The binder covered a largely helical face of a YbgA family protein from Oceanospirillales, where tyrosines, small residues and a few nonpolar side chains lay among lysines, arginines and glutamines. All structures and binding effects described here were computed, and none was measured.

Target sequence: MADIYTSYHALLQHHSRQKYRLMAHHYEGYRELGRYLAQAHDQPLDNVVQHYRERFEYHMAFPATRKSHTNVLQHIFGYLKREIDSASKRDILASIEAYRLGQTSLDVPLTLLDRYIQRFGSDYIRQQSYLNPGLHESDTRSHT

The starting design, a 72-residue minibinder with three helices: QSTAEEELKAAIRAALAALEYMMDNEDEDGYNDDDDDEEYDEERENEEAFGAFLESHEGNEDFFDFMFRKDQ

Modelled complex:
Amino acid sequence: MADIYTSYHALLQHHSRQKYRLMAHHYEGYRELGRYLAQAHDQPLDNVVQHYRERFEYHMAFPATRKSHTNVLQHIFGYLKREIDSASKRDILASIEAYRLGQTSLDVPLTLLDRYIQRFGSDYIRQQSYLNPGLHESDTRSHT
Amino acid sequence: QSTAEEELKAAIRAALAALEYMMDNEDEDGYNDDDDDEEYDEERENEEAFGAFLESHEGNEDFFDFMFRKDQ
């Protein structure tokens, strides 16, 4: 059994980095698991890890859609609104709209948004698993 | 340092209380109106602060584990 959740801190950090990935699949999972972890600090770690993994997999089994991806992209854009100029904001928003309308694949607005986040985003948003495929190895199908 | 340890425990308790508050009081039904909304600015700032807290204490992962593994 692979043990990627070896501590309570690692679970909290994993959960913090999954906000937008869970938002794309089943946003109630982000809130459910966040509440659970906030209240689970006095439980045996093995039980917490087992429960968290089972529920996380349950929520991630809901399919992401063009609509949910559009919503996520718009939320992530919010982390840039005070950091970049109006022309750049317009470019990003136009790319997201083109995706919403079915004119491009997801990787087009995602790659553009990621470029700006790497330069101007906080460590928190840079480390979101939604933007970093190495943290969720199975999502490449929906991007290509 | 015993005082530093107690300050860390207090910070962790405060962070967990903030996490619970964010999850319990967050209502995210207005997806398309939040780009310029100050309400969602605060939500984003809270998430950033929580994430930053966890990152700043990565070297203290064993301390988090110690809190869990204490059996009375």
């Amino acid at each position: 059994m692979a043990d990627i959740y070896t501590s309570y801190h690692a679970l909290l950090q994993h959960h913090s980095r999954q906000k937008y990935r869970l938002m794309a699949h089943h946003y109630e999972g982000y809130r459910e698991l966040g509440r659970y972890l906030a209240q689970a600090h006095d439980q045996p770690l093995d039980n917490v890890v087992q429960h968290y993994r089972e529920r996380f997999e349950y929520h991630m089994a809901f399919p992401a859609t063009r609509k949910s991806h559009t919503n996520v992209l718009q939320h992530i854009f919010g982390y840039l609104k005070r950091e970049i100029d109006s022309a750049s904001k317009r470019d990003i928003l136009a790319s997201i709209e083109a995706y919403r309308l079915g004119q491009t694949s997801l990787d087009v607005p995602l790659t553009l948004l990621d470029r700006y986040i790497q330069r101007f985003g906080s460590d928190y948003i840079r480390q979101q698993s939604y933007l970093n495929p190495g943290l969720h190895e199975s999502d490449t199908r929906s991007h290509t | 340092q015993s005082t530093a340890e107690e300050e860390l425990k207090a910070a962790i308790r405060a962070a967990l209380a903030a996490l619970e508050y964010m999850m319990d009081n967050e209502d995210e039904d207005g997806y398309n109106d939040d780009d310029d909304d100050e309400e969602y600015d605060e939500e984003r700032e809270n998430e950033e602060a929580f994430g930053a807290f966890l990152e700043s204490h990565e070297g203290n992962e064993d301390f988090f584990d110690f809190m869990f593994r204490k059996d009375q």

Mutations refer to the binder, and each step was made from and compared with the current lead, initially the starting design.

## Step 1: L16N and E55H

With L16N and E55H, predicted affinity fell sharply. Binder Leu16, in helix 1, had rested against target Tyr8 and Leu12, a patch probably ill suited to a polar amide. Binder Glu55, in helix 2, had formed a salt bridge with target Arg17 and a hydrogen bond with Gln127. The variant had no reliable pose, leaving the cause unresolved.

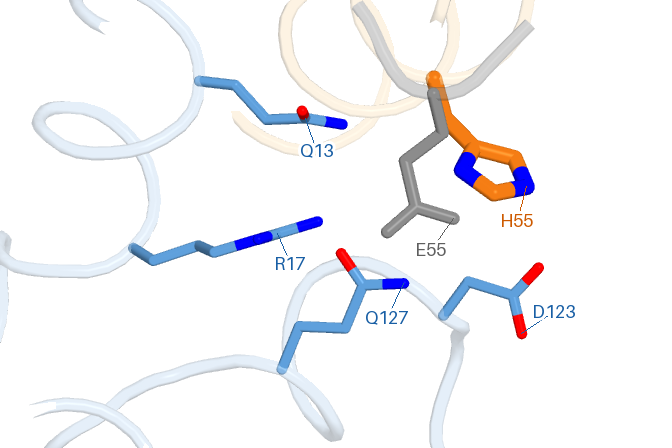
E55H near target Gln13, Arg17, Asp123 and Gln127, with the old side chain gray, the new one orange and target residues blue. In every panel, a dashed line is a polar contact in that particular model; the text goes by what most predictions agree on, which may be fewer bonds.

## Step 2: D34H and E48L

D34H with E48L was predicted to bind far worse. Binder loop residue Asp34 had only grazed target Lys81, while Glu48 in helix 2 had lain against target Tyr79 and Tyr124 and hydrogen-bonded to Ser122. Leucine cannot make that bond, though the model placed this variant too uncertainly to show what mattered.

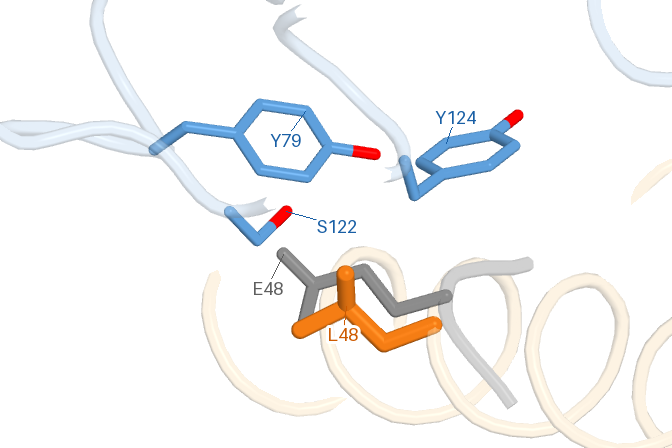
E48L with target Tyr79, Ser122 and Tyr124.

## Step 3: G51N

G51N was predicted to be harmless, ranking about level, and was not kept. In helix 2, the glycine's faint contact with target Ser16 gave way to asparagine against target Tyr124, while binder Leu19 lost touch with target Gly34. The site apparently had room for a side chain.

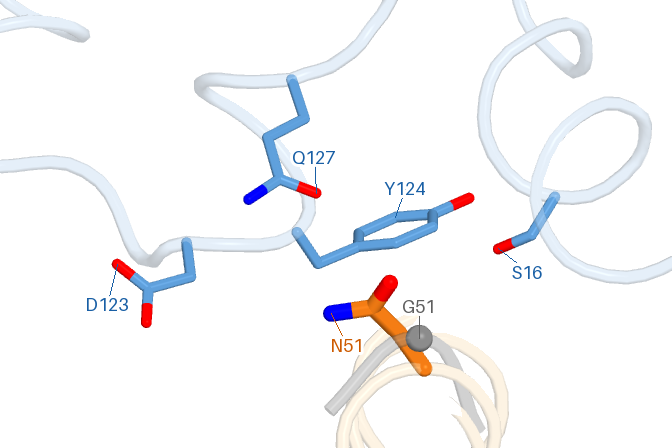
G51N with target Ser16, Asp123, Tyr124 and Gln127.

## Step 4: D35E and E55N

Predicted affinity rose with D35E and E55N, and this variant became the current lead. Binder loop position 35 went from glancing contacts to no lasting ones. Binder Asn55 gave up the salt bridge but hydrogen-bonded to target Gln13, Arg17 and Gln127, and no longer held a negative charge near target Asp123. That relief plausibly helped, although neither mutation was tried alone.

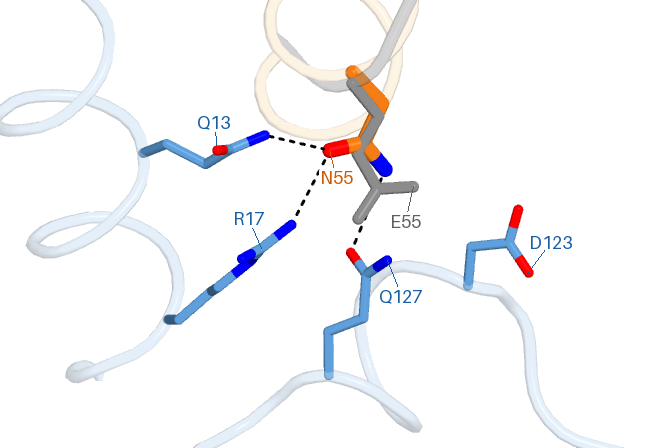
E55N with target Gln13, Arg17, Asp123 and Gln127.

## Step 5: D27A and D33L

The loop mutations D27A and D33L were predicted to improve binding and were carried forward. Position 27 stayed marginal, but binder Leu33 lay against target Gln74, where aspartate had made no lasting contact. Binder Glu28 gained a salt bridge to target Arg31 while nearing the target's own Glu28, and binder Glu26 lost its packing against Arg31. Removing two charges may have let this acidic loop settle differently.

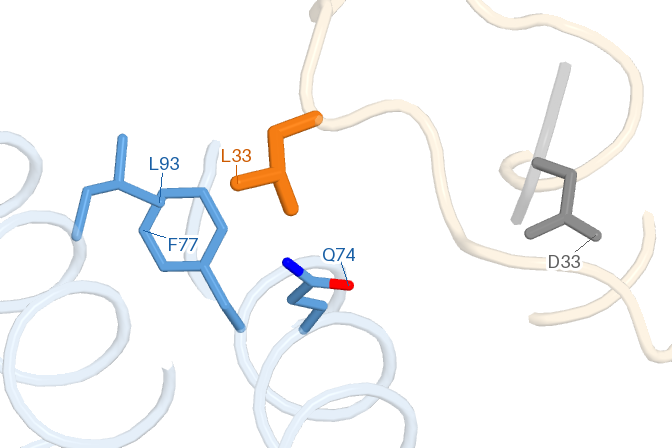
D33L with target Gln74, Phe77 and Leu93, the old binder laid onto the new pose.

## Step 6: L19K and E28F

L19K plus E28F ranked far worse. Binder Leu19, in helix 1, had covered target Gly34 and Ala38, which offer no partner for a lysine's charge. In the loop, phenylalanine could not keep binder Glu28's salt bridge to target Arg31. Either might have hurt, but no trustworthy pose emerged.

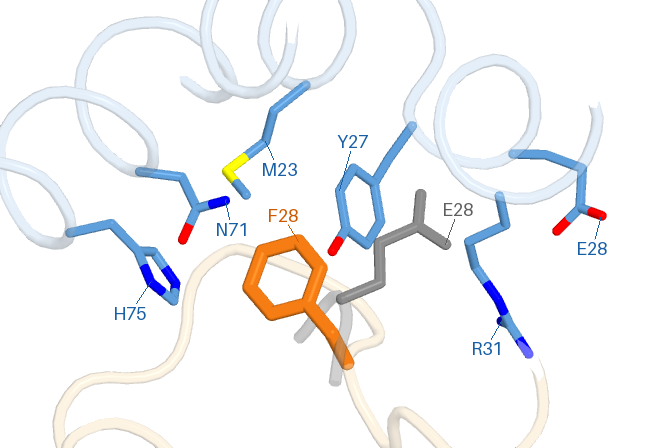
E28F with target Met23, Tyr27, Glu28, Arg31, Asn71 and His75.

## Step 7: M23F

On its own, M23F was predicted to impair binding. The phenylalanine in helix 1 touched the same target residues as methionine (Tyr30, Arg31, Gly34 and Arg35), with the backbone hydrogen bond moving from Arg35 to Arg31. Despite some gains elsewhere, binder Leu19 lost target Gly34 and Ala38, and binder Leu16 traded Leu12 for Ala38. The rigid ring seemingly displaced the helix.

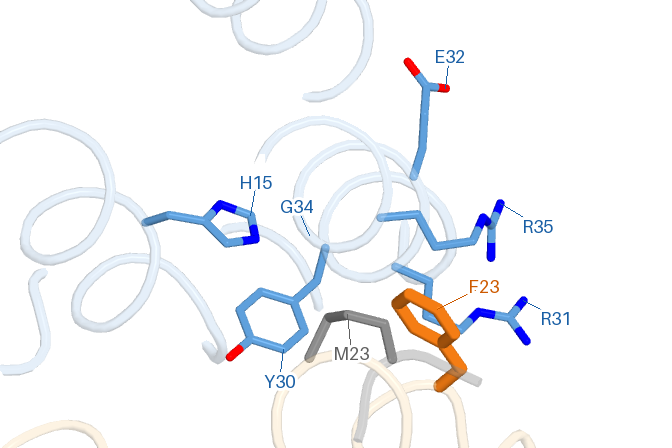
M23F with target His15, Tyr30, Arg31, Glu32, Gly34 and Arg35.

## Step 8: M23N and R69S

M23N and R69S together were predicted to be very harmful. Binder Asn23 still reached target Arg31 and Gly34 but no longer Tyr30 or Arg35, and binder Glu47 also lost its packing against Tyr30. Position 69, near the binder's end, made little contact either way. Taken with M23F, this suggested that position 23 needed a long, flexible, nonpolar side chain.

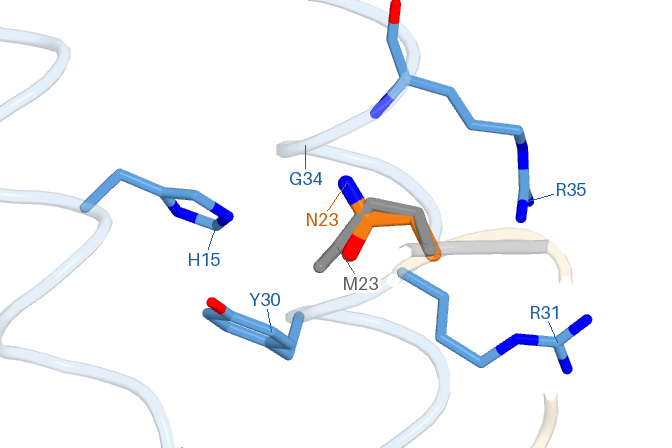
M23N with target His15, Tyr30, Arg31, Gly34 and Arg35.

## Step 9: D24Q and D65L

Combining D24Q and D65L made predicted affinity fall steeply. Binder Asp24, in helix 1, had formed a salt bridge with target Arg35, which neutral glutamine merely brushed, and binder Met23 lost its backbone hydrogen bond to that arginine. In helix 3, Leu65 made fuller contact with target Tyr8 than aspartate had. The missing charge pair seemed the likelier cause.

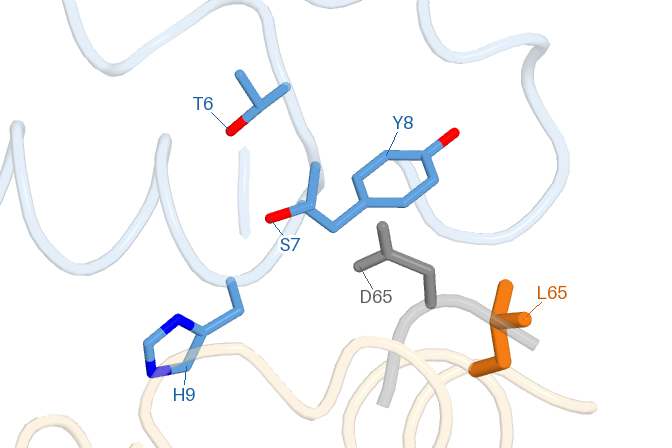
D65L with target Thr6, Ser7, Tyr8 and His9.

## Step 10: E20D and K70A

E20D with K70A left predicted affinity about unchanged, so the current lead stayed. The shorter acid in helix 1 kept the hydrogen bond to target Gln39, though not the packing against it. Binder Lys70 had only skimmed target His41, so alanine had little to lose.

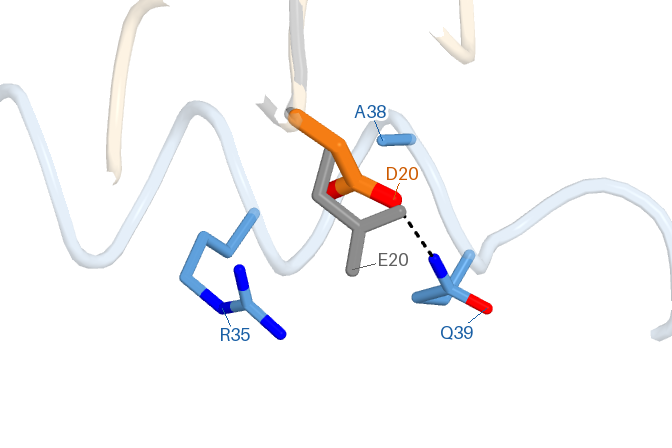
E20D with target Arg35, Ala38 and Gln39.

## Step 11: R44W and E47K

R44W and E47K, both in helix 2, were predicted to impair binding severely. Binder Arg44 had lain over target Gly78 and Tyr79, hydrogen-bonding to the glycine's backbone. Binder Glu47 had paired with target Lys19 and hydrogen-bonded to Tyr30. A lysine there would be expected to repel Lys19, but no dependable pose was found to check this.

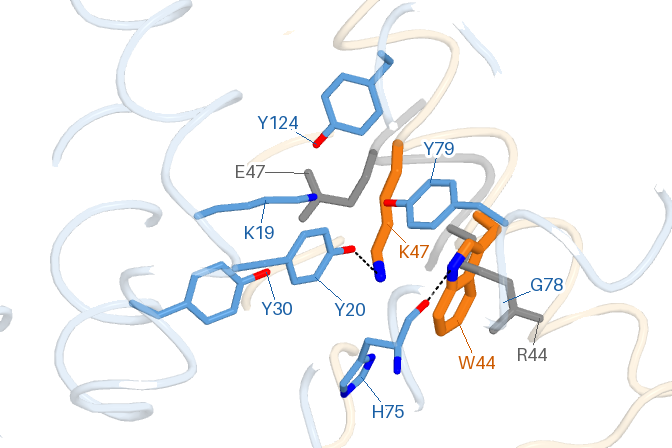
E47K and R44W with target Lys19, Tyr20, Tyr30, His75, Gly78, Tyr79 and Tyr124.

## Step 12: E48A and F50N

The variant carrying E48A and F50N ranked much worse. In helix 2, alanine removed binder Glu48's means of reaching target Tyr79, Ser122 and Tyr124, and asparagine replaced the ring that had leaned on target Ser16. The pose was again uncertain. Both replacements of Glu48 lacked its hydrogen-bonding group, though each came with a second mutation.

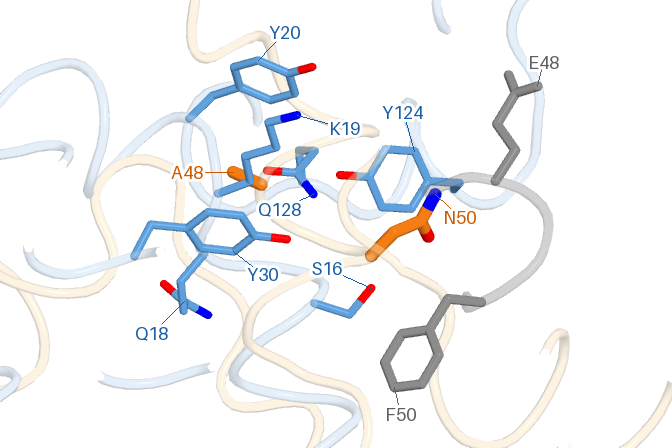
E48A and F50N with target Ser16, Gln18, Lys19, Tyr20, Tyr30, Tyr124 and Gln128, the variant laid onto the earlier design's pose.

## Step 13: L16M

L16M was predicted to bind better and became the current lead. Leucine had by then touched only target Leu12, whereas methionine reached both Leu12 and Ala38. Binder Arg69 also came against target Tyr8. The longer, still nonpolar side chain probably bridged the two target helices more fully.

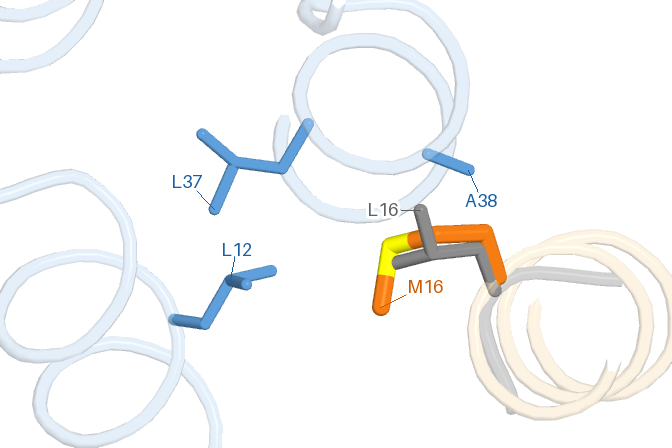
L16M with target Leu12, Leu37 and Ala38.

## Step 14: I12F and E47D

I12F alongside E47D brought a large fall in predicted affinity. In helix 1, binder Phe12 met target Tyr8 and His41, where isoleucine had made no lasting contact. Binder Asp47 kept the salt bridge to target Lys19 but lost the hydrogen bond to Tyr30, and binder Phe50, Glu58 and Arg69 each lost a contact. The acid may have been too short, or the ring may have shifted the binder.

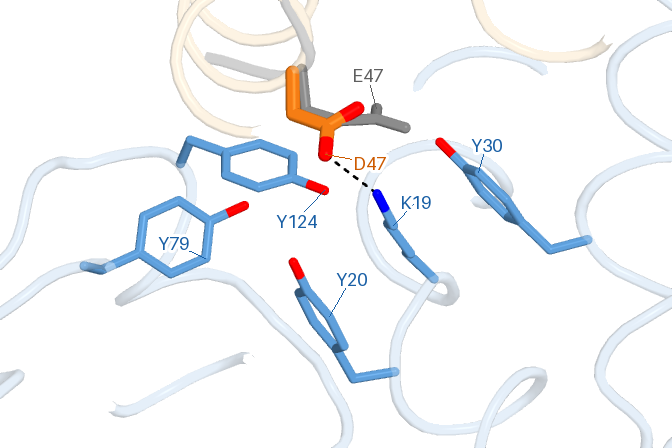
E47D with target Lys19, Tyr20, Tyr30, Tyr79 and Tyr124.

## Step 15: E28L and E35N

E28L and E35N, both in the loop, were predicted to be strongly harmful. Binder Leu28 touched target Tyr27 and removed the like-charge pairing with target Glu28, while position 35 lost a faint contact with target Lys81. Farther off, two polar contacts formed, but binder Met16, Leu19 and Phe50 lost target Ala38, Gly34 and Ser16, respectively. The local contacts did not explain so large a drop.

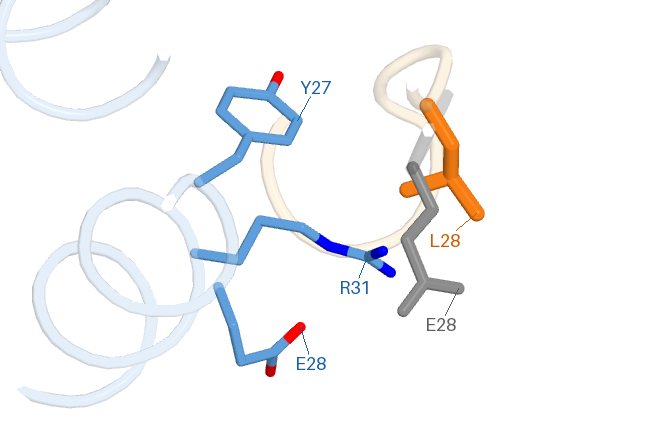
E28L with target Tyr27, Glu28 and Arg31.

## Step 16: D29E

D29E ranked about the same and was not retained. This binder loop position only grazed target Asn71 before, and Asn71 and His75 afterwards, so the acid's length apparently mattered little.

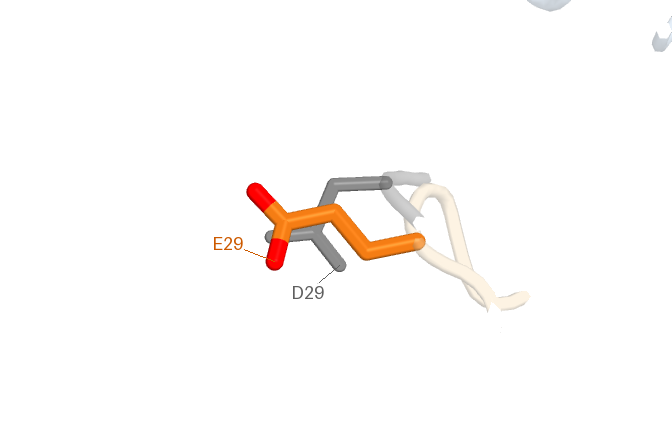
D29E, with no target residue close enough to be drawn.

## The final design and what the target favors

The best design came from step 13. It carried L16M, D27A, D33L, D35E and E55N and ranked far better than the start, with a confidently modelled interface.

Final sequence: QSTAEEELKAAIRAAMAALEYMMDNEAEDGYNLDEDDEEYDEERENEEAFGAFLNSHEGNEDFFDFMFRKDQ

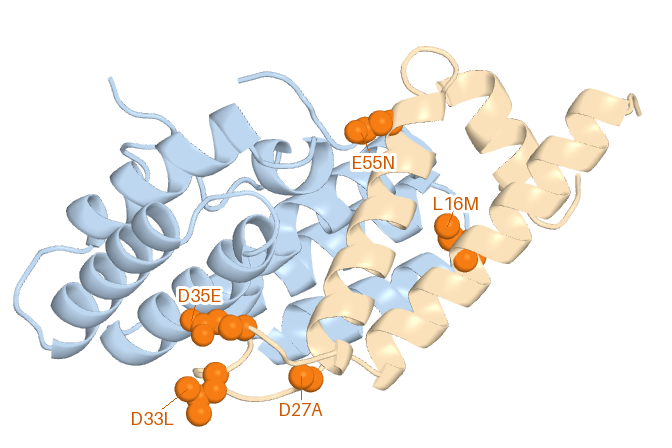
The final complex, with the target pale blue, the binder pale orange and side chains that differ from the start as orange spheres.

On helix 1, the predictions favored nonpolar side chains at binder positions 16, 19 and 23, covering target Leu12, Tyr30, Gly34 and Ala38. Single mutations supported methionine over leucine at 16 and over phenylalanine at 23. Binder Phe64 and Phe68, never varied, extended this cover to target Tyr8, His9 and His41.

The polar preferences were less certain, since they rested on paired mutations. They pointed to an acid at binder position 24 for target Arg35, arginine at 44 for the Gly78 backbone, glutamate at 47 for Lys19 and Tyr30, glutamate at 48 for Ser122, and a neutral amide at 55 for Gln13, Arg17 and Gln127. The loop did better without the charges at 27 and 33, while positions 20, 29, 51 and 70 tolerated the changes tried.

The predictions argued against polar or charged residues in the nonpolar patch, a rigid ring at 23, and shortening or reversing the acid at 47. Both variants with a nonpolar residue at 28 or at 48 also fared badly, so the glutamates there were the safer choice.